Fitting a helical minibinder to the strands of a Paenibacillus cupin

The chemical problem at this site was to cover a mixed surface. The target, a cupin from Paenibacillus, offered a face built mostly of β-strands, on which nonpolar and aromatic side chains such as M31, Y39, F62 and Y115 shared space with the charged R41 and the polar Q66 and H91. A binder had to bury the former without depriving the latter of partners. All structures and binding effects described here were computed, and however plausible, none was measured.

Target sequence: MNTEFSEQEHGETGVKTSSEKMANGEQKYKMIAEDGSYYCRTVASAQGAWQNSHVHIKLTEFYVVQSGWIAYASYGEDQVLSIQVMREGEHIVVQPGVHHNVYMSANSVIHTIKYGLNTHSDWSASPELDCVTQTLMESELLQTYG

Starting binder sequence: MSDDDDDGRPLSEEEIDREVERNAKRIMRLVRLSFEYEGIPPEEARREQRSLEPVVRKSLRRIFRSR

Predicted structure:
């Protein structure tokens, strides 16, 4: 039986590594340092899929597209859905408090960086945004926002 | 000038340069370790790191300027 999660200390002191196959088929490779620095490389499966909508209260997060494309969804000021299709080399900075989700196209690769000192969990699910994003198909994302 | 009373003030360009440099080094170290952990071939890893680092620095600069 394959493990969905692997965690170990990296050879350099103060960095924890882990890998995880997500339920939507994405493979994540996380590096977490004792100083709170966070990096994750995410490789999408052969099928495009939404991640899970969430918000960080204290952390700033940014995404960089390595290859393929993604759709970044967020709630605007009046809870109006905003969607931005992003391609190789593009990035977005996610301010604390912004509810967001990401659709990753098949075989795309992104980098996720979290910046900020955090000694407590500050990830919260955003079920309202999930309800909205789950109805958006890949063709609609590309035709309307691409 | 007050001690901690200026903790909310905008960073100078010199302070921003310093913070970007410090944080970019920390992040790019994690990137390198992640590529080693995944087993990405060294030539590919160097290529991806070279393309990524300028974007990381740009993103960090945006963060520190929005302060």
């Amino acid at each position: 039986m394959n493990t969905e999660f692997s965690e170990q200390e990296h050879g350099e002191t103060g960095v924890k590594t882990s890998s995880e196959k997500m339920a939507n088929g994405e493979q994540k490779y996380k590096m977490i340092a004792e100083d709170g620095s966070y990096y994750c490389r995410t490789v999408a499966s052969a099928q495009g899929a939404w991640q899970n909508s969430h918000v960080h209260i204290k952390l700033t997060e940014f995404y960089v597209v390595q290859s393929g494309w993604i759709a970044y969804a967020s709630y605007g000021e009046d809870q109006v859905l905003s969607i931005q299709v992003m391609r190789e080399g593009e990035h977005i900075v996610v301010q604390p408090g912004v509810h967001h989700n990401v659709y990753m196209s098949a075989n795309s690769v992104i980098h996720t960086i979290k910046y900020g000192l955090n000694t407590h969990s500050d990830w919260s699910a955003s079920p309202e945004l999930d309800c909205v994003t789950q109805t958006l198909m890949e063709s609609e994302l590309l035709q309307t926002y691409g | 000038m007050s001690d901690d009373d200026d903790d909310g003030r905008p960073l100078s360009e010199e302070e921003i340069d310093r913070e970007v440099e410090r944080n970019a080094k920390r992040i790019m170290r994690l990137v390198r370790l992640s590529f080693e952990y995944e087993g990405i071939p060294p030539e590919e890893a160097r290529r991806e790191q070279r393309s990524l680092e300028p974007v990381v620095r740009k993103s960090l600069r945006r963060i520190f300027r929005s302060r």

The binder, 67 residues long, laid two helices across this face. The first ran past the target's V15, M31, Y29 and Y39, and the second covered its F62, V64, H91 and V93. Each trial made one or more swaps in the best design so far and was compared with it.

The first trial combined V31A, Y37A and E38R, and the complex was predicted to be far less stable. In the starting design these first-helix residues had all met the target: V31 at Y39, Y37 across T17, S18, S19, Y29 and M31, and E38 at Y29 and through a salt bridge to R41. The variant could not be placed reliably, and no single swap could be blamed.

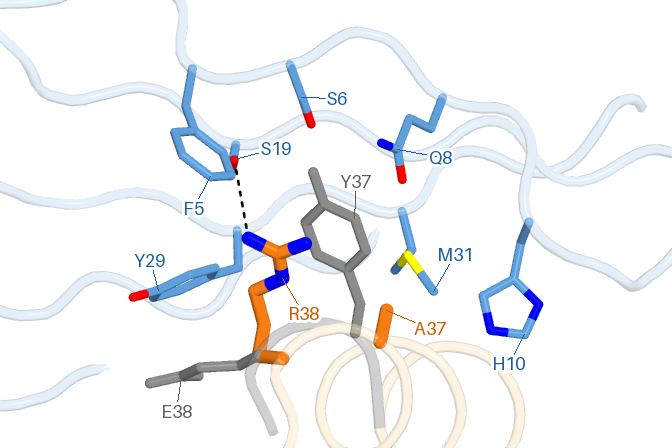
The binder's Y37A and E38R near the target's S19, Y29 and M31, with old side chains in gray, new ones in orange and target residues in blue. These views use one predicted model apiece and draw its polar contacts as dashes; the description keeps to bonds found in a majority of the models.

In the second trial, L30Q was computed to reduce affinity greatly. The binder's L30 had sat in the middle of the first helix's footprint, against the target's V15, M31, S37, Y38 and Y39. With glutamine, no dependable binding arrangement emerged, perhaps because a polar amide was costly to bury in that largely nonpolar patch.

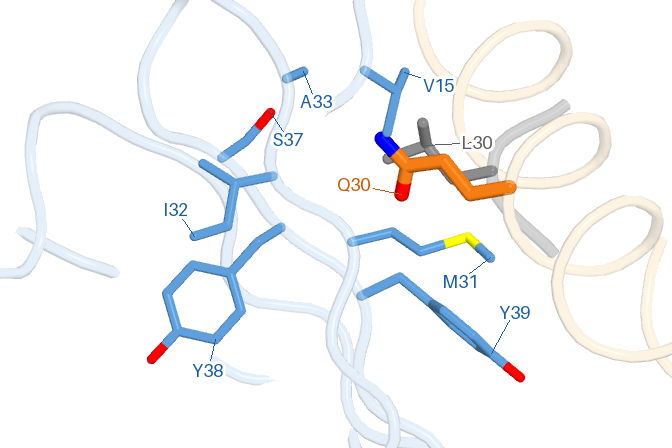
The binder's L30Q among the target's V15, M31, Y38 and Y39.

Predicted binding after V31L, the third trial, was much weaker. The binder's valine had rested on the target's Y39, whereas the leucine variant found no convincing position. Both side chains are hydrophobic, so the likely difficulty was a lack of room for the longer one.

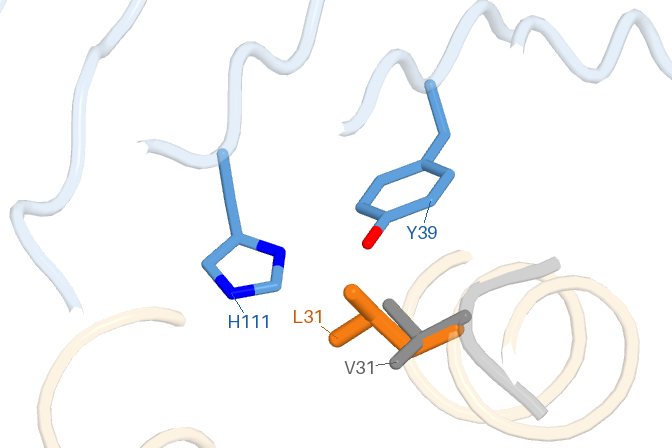
The binder's V31L beside the target's Y39 and H111.

The fourth trial, L30A with L33Y and E38V, amounted to a large downgrade in modelled binding. It shortened the binder's central leucine, put a ring where L33 had met the target's H10, V15 and M31, and removed the acid paired with the target's R41. The placement again became uncertain, and the three effects could not be separated.

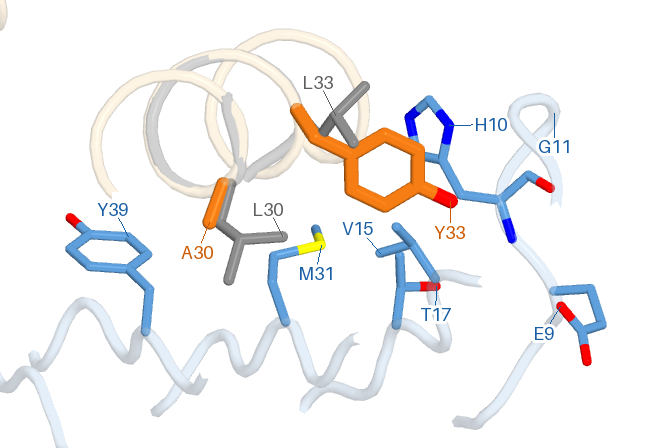
L30A and L33Y, with the variant laid onto the earlier design's pose, near the target's H10, V15, M31 and Y39.

When V31A was applied alone in the fifth trial, predicted binding went up. Alanine kept the contact with the target's Y39. Elsewhere, the binder's L30 reached the target's A33, and the binder's S34 and S51 gained hydrogen bonds to the target's Y29 backbone and Q66, respectively. Taken with V31L, this suggested that a small side chain let the helices settle more snugly, and that the first trial's loss had involved its other swaps. This variant became the best design so far.

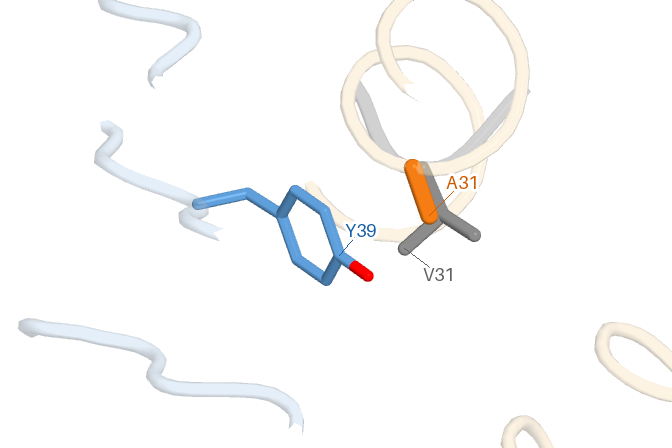
The binder's V31A against the target's Y39.

Following L33I, E36K and I63R in the sixth trial, the modelled complex was less stable. The binder's residue 33 kept the target's V15 but lost H10 and E12, and K36 lacked even the faint contact that E36 had made with the target's H10. On the second helix, I63 had covered the target's T60, F62, V93 and Y115, while arginine reached only Y115. The binder's V56 also left the target's F62, and the S34 hydrogen bond disappeared. Reduced nonpolar packing was a plausible cause, though no swap was isolated.

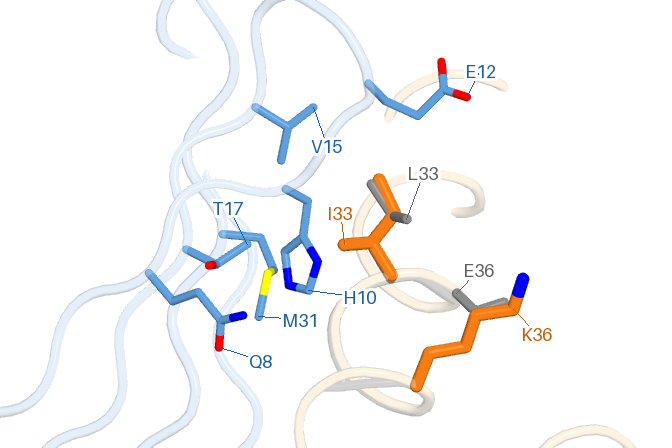
The binder's L33I and E36K near the target's H10, E12 and V15.

In the seventh trial, E48L was an affinity-reducing change in the prediction. This second-helix glutamate had lain against the target's Q66 and formed a salt bridge with its R41. Leucine retained the packing but could not pair with a charge, which probably accounted for the loss in this setting.

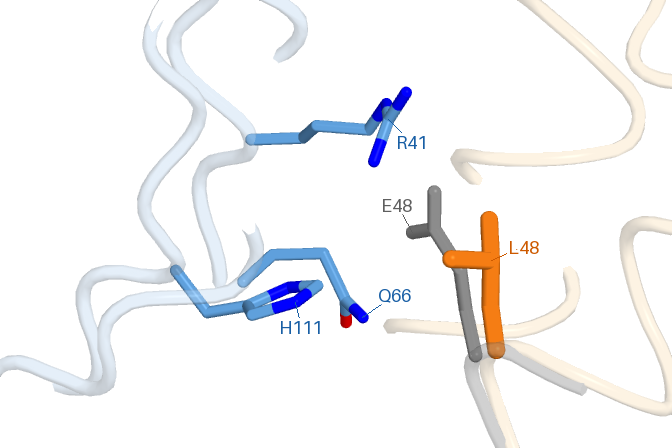
The binder's E48L beside the target's R41, Q66 and H111.

Computed binding after the eighth trial, which joined N23D, R62E and F64L, was stronger. On the first helix, D23 kept the asparagine's contact with the target's Y115 and added a hydrogen bond to it. On the second, R62 had only grazed the target's H91 and V93 in the preceding design, whereas E62 hydrogen-bonded to H91 and packed against V93. L64 largely gave up the phenylalanine's contact with the target's Y115, but the binder's L60 now reached that ring, and its R29 bonded to the backbone of the target's T13. Carboxylates are good hydrogen-bond acceptors, which may have helped, but the credit belonged to the group. All three swaps were carried forward with A31.

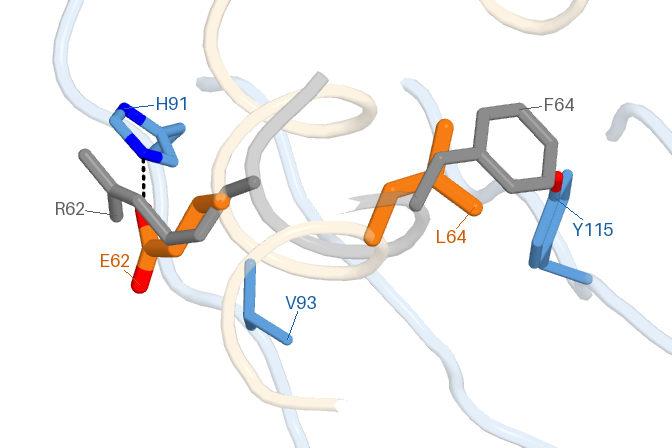
The binder's R62E and F64L near the target's H91, V93 and Y115.

E38R, tested alone in the ninth trial, counted as a downgrade to predicted binding. Arginine still lay against the target's Y29, but the salt bridge to its R41 gave way to two positive charges close together. The binder's F35 and I40 also lost contact with the target's H111 and R41, respectively, as if repulsion had loosened this end of the interface.

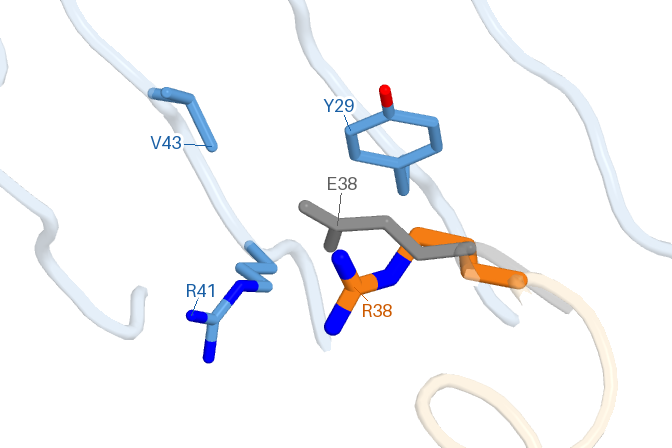
The binder's E38R near the target's Y29, R41 and V43.

With D23T applied in the tenth trial, predicted binding stayed roughly flat. Threonine touched the target's Y115 without the aspartate's hydrogen bond, and the binder's E19 formed one instead, possibly compensating. The best design so far kept D23.

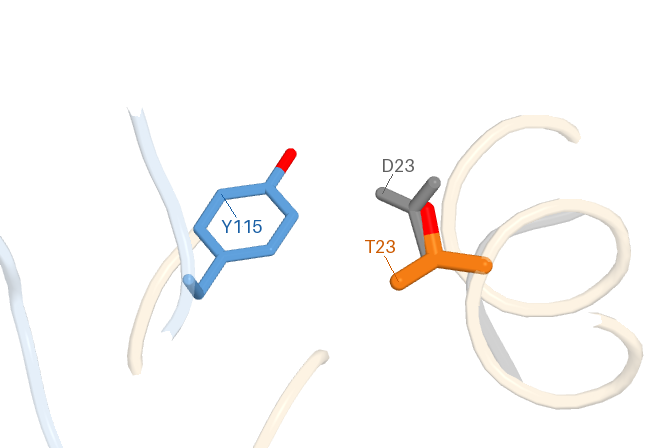
The binder's D23T beside the target's Y115.

Following F35Y in the eleventh trial, the modelled complex was about equally stable. The first-helix phenylalanine had contacted the target's R41 and H111, and tyrosine held only R41. The added hydroxyl brought no evident benefit, and the swap was not retained.

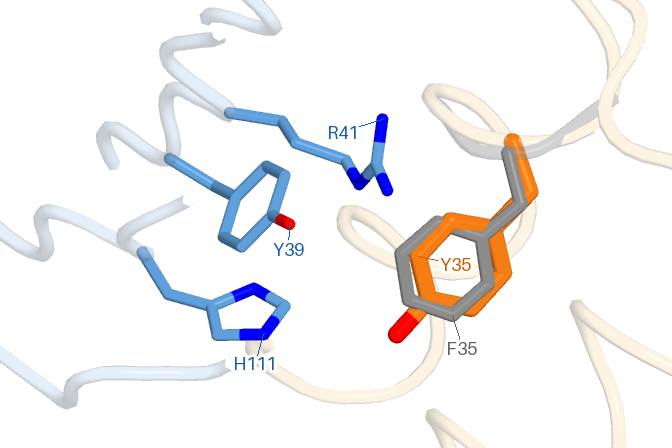
The binder's F35Y near the target's Y39, R41 and H111.

In the twelfth trial, S66T was computed to be essentially neutral for affinity. At the end of the binder's second helix, serine and threonine both merely brushed the target's Q95, so an extra methyl group presumably had little to act on.

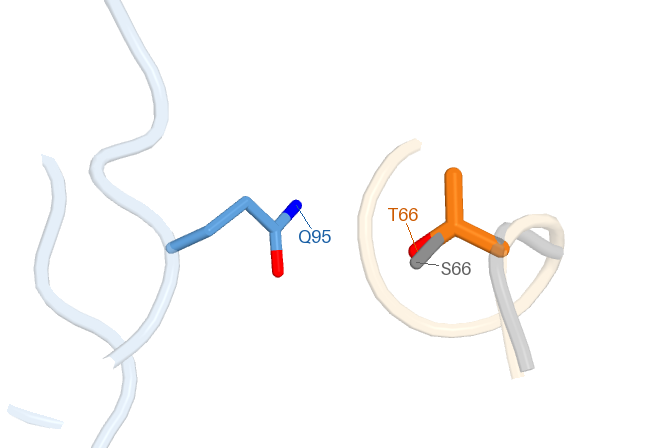
The binder's S66T near the target's Q95.

Expected binding after D3G, E38A and I40L, the thirteenth trial, was about the same. The binder's residue 3, in its opening loop, made no lasting contact in either form, and L40, in the loop between the helices, met the target's R41 as isoleucine had. A38 still touched the target's Y29 but lost the salt bridge, and the binder's F35 parted from the target's R41. Set beside E38R, this suggested that removing the acid cost less than reversing its charge.

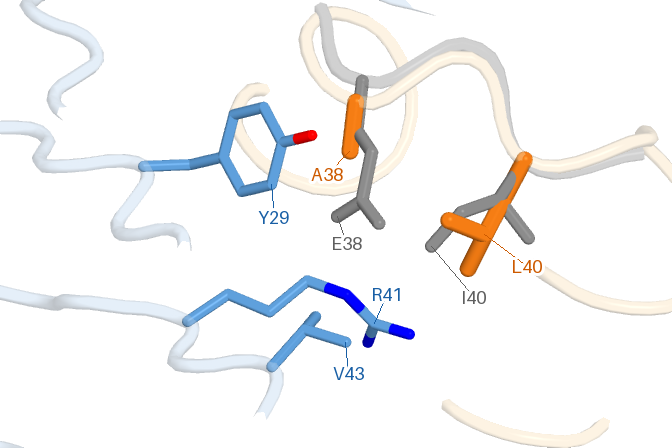
The binder's E38A and I40L near the target's Y29, R41 and V43.

The fourteenth trial, E19M with E48L and V56A, came out as a roughly neutral edit for modelled binding. The binder's residue 19 remained at the fringe of the target's Y115, and A56 still touched the target's F62, which the binder's I27 now also reached. L48 again lost the salt bridge to the target's R41, and the binder's I40 and S51 lost their contacts too. The contacts did not clearly explain why E48L was tolerated here, although both its companion swaps and the parent design differed from the seventh trial.

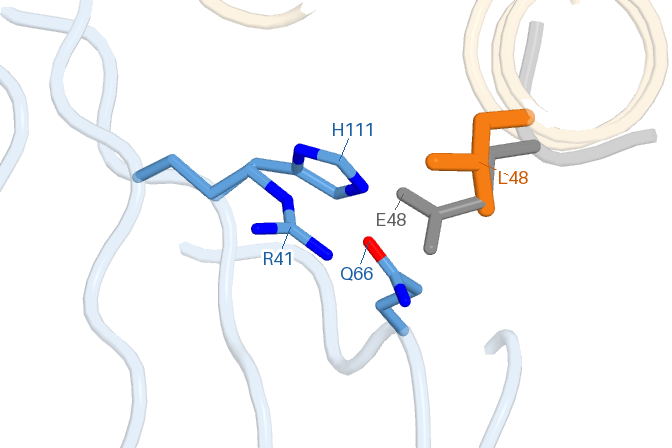
The binder's E48L near the target's R41, Q66 and H111.

When L33W was applied in the fifteenth trial, predicted binding held about level. Leucine had touched only the target's V15, and tryptophan extended to its M31. The gain may have been offset, since the binder's R29 lost its hydrogen bond to the target's T13 and the binder's L30 lost the target's Y38.

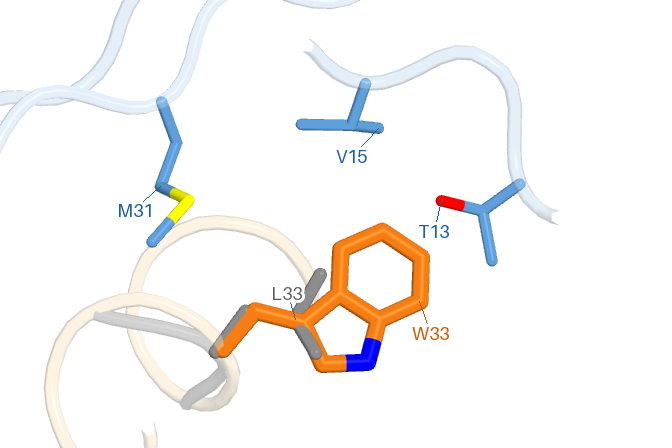
The binder's L33W near the target's T13, V15 and M31.

Following L30K in the sixteenth trial, the computed complex was about as stable as before. Lysine kept the target's M31, A33, Y38 and Y39 but released V15 and S37. The binder's R29 and L33 gained packing contacts, while its R26 lost a salt bridge to the target's D35. Lysine's long hydrocarbon stem may have stood in for leucine better than glutamine could, although L30Q had been tested in the starting design, so the comparison was imperfect.

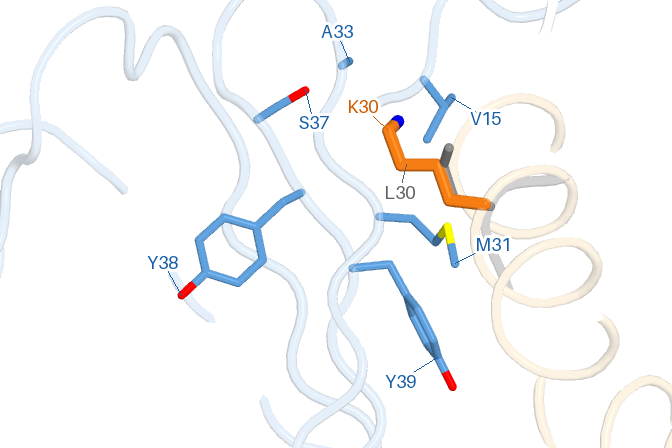
The binder's L30K among the target's V15, M31, A33, Y38 and Y39.

The best design overall was therefore that of the eighth trial, carrying N23D, V31A, R62E and F64L. It was predicted to bind far better than the starting design, with a confidently modelled interface.

Final binder sequence: MSDDDDDGRPLSEEEIDREVERDAKRIMRLARLSFEYEGIPPEEARREQRSLEPVVRKSLREILRSR

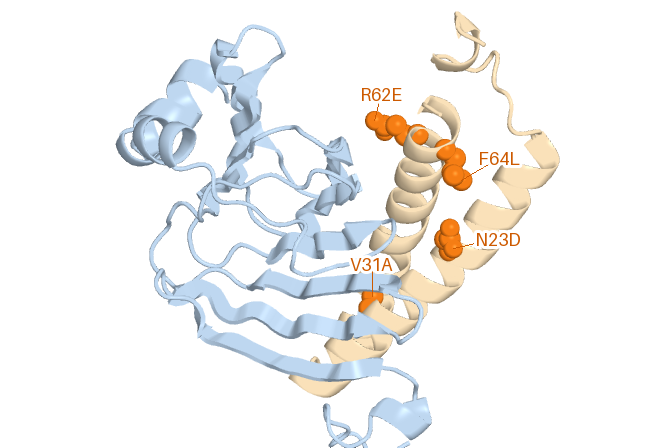
The whole final complex, with the target in pale blue, the binder in pale orange and the side chains that differ from the start as orange spheres.

The predictions favored a binder that covered two largely nonpolar patches. On the first helix, this meant a long, mostly hydrocarbon side chain at position 30 against the target's M31, Y38 and Y39, and a small one at 31 against its Y39, the only gain traced to a single swap. On the second, it meant hydrophobic residues such as L60 and I63 over the target's F62 and Y115. The binder's Y37 and I63 made broad contacts, and designs that replaced them fared worse, though neither was changed alone.

Around these patches, the predictions favored acidic binder residues, with E38 and E48 facing the target's R41 and, as part of a group, D23 and E62 meeting its Y115 and H91. Each of these salt bridges could be lost in certain combinations, and binder positions 23, 33, 35 and 66 tolerated the single swaps tried. The clearest things to avoid were added bulk at binder position 31, glutamine at 30, and a positive charge at 38 beside the target's R41.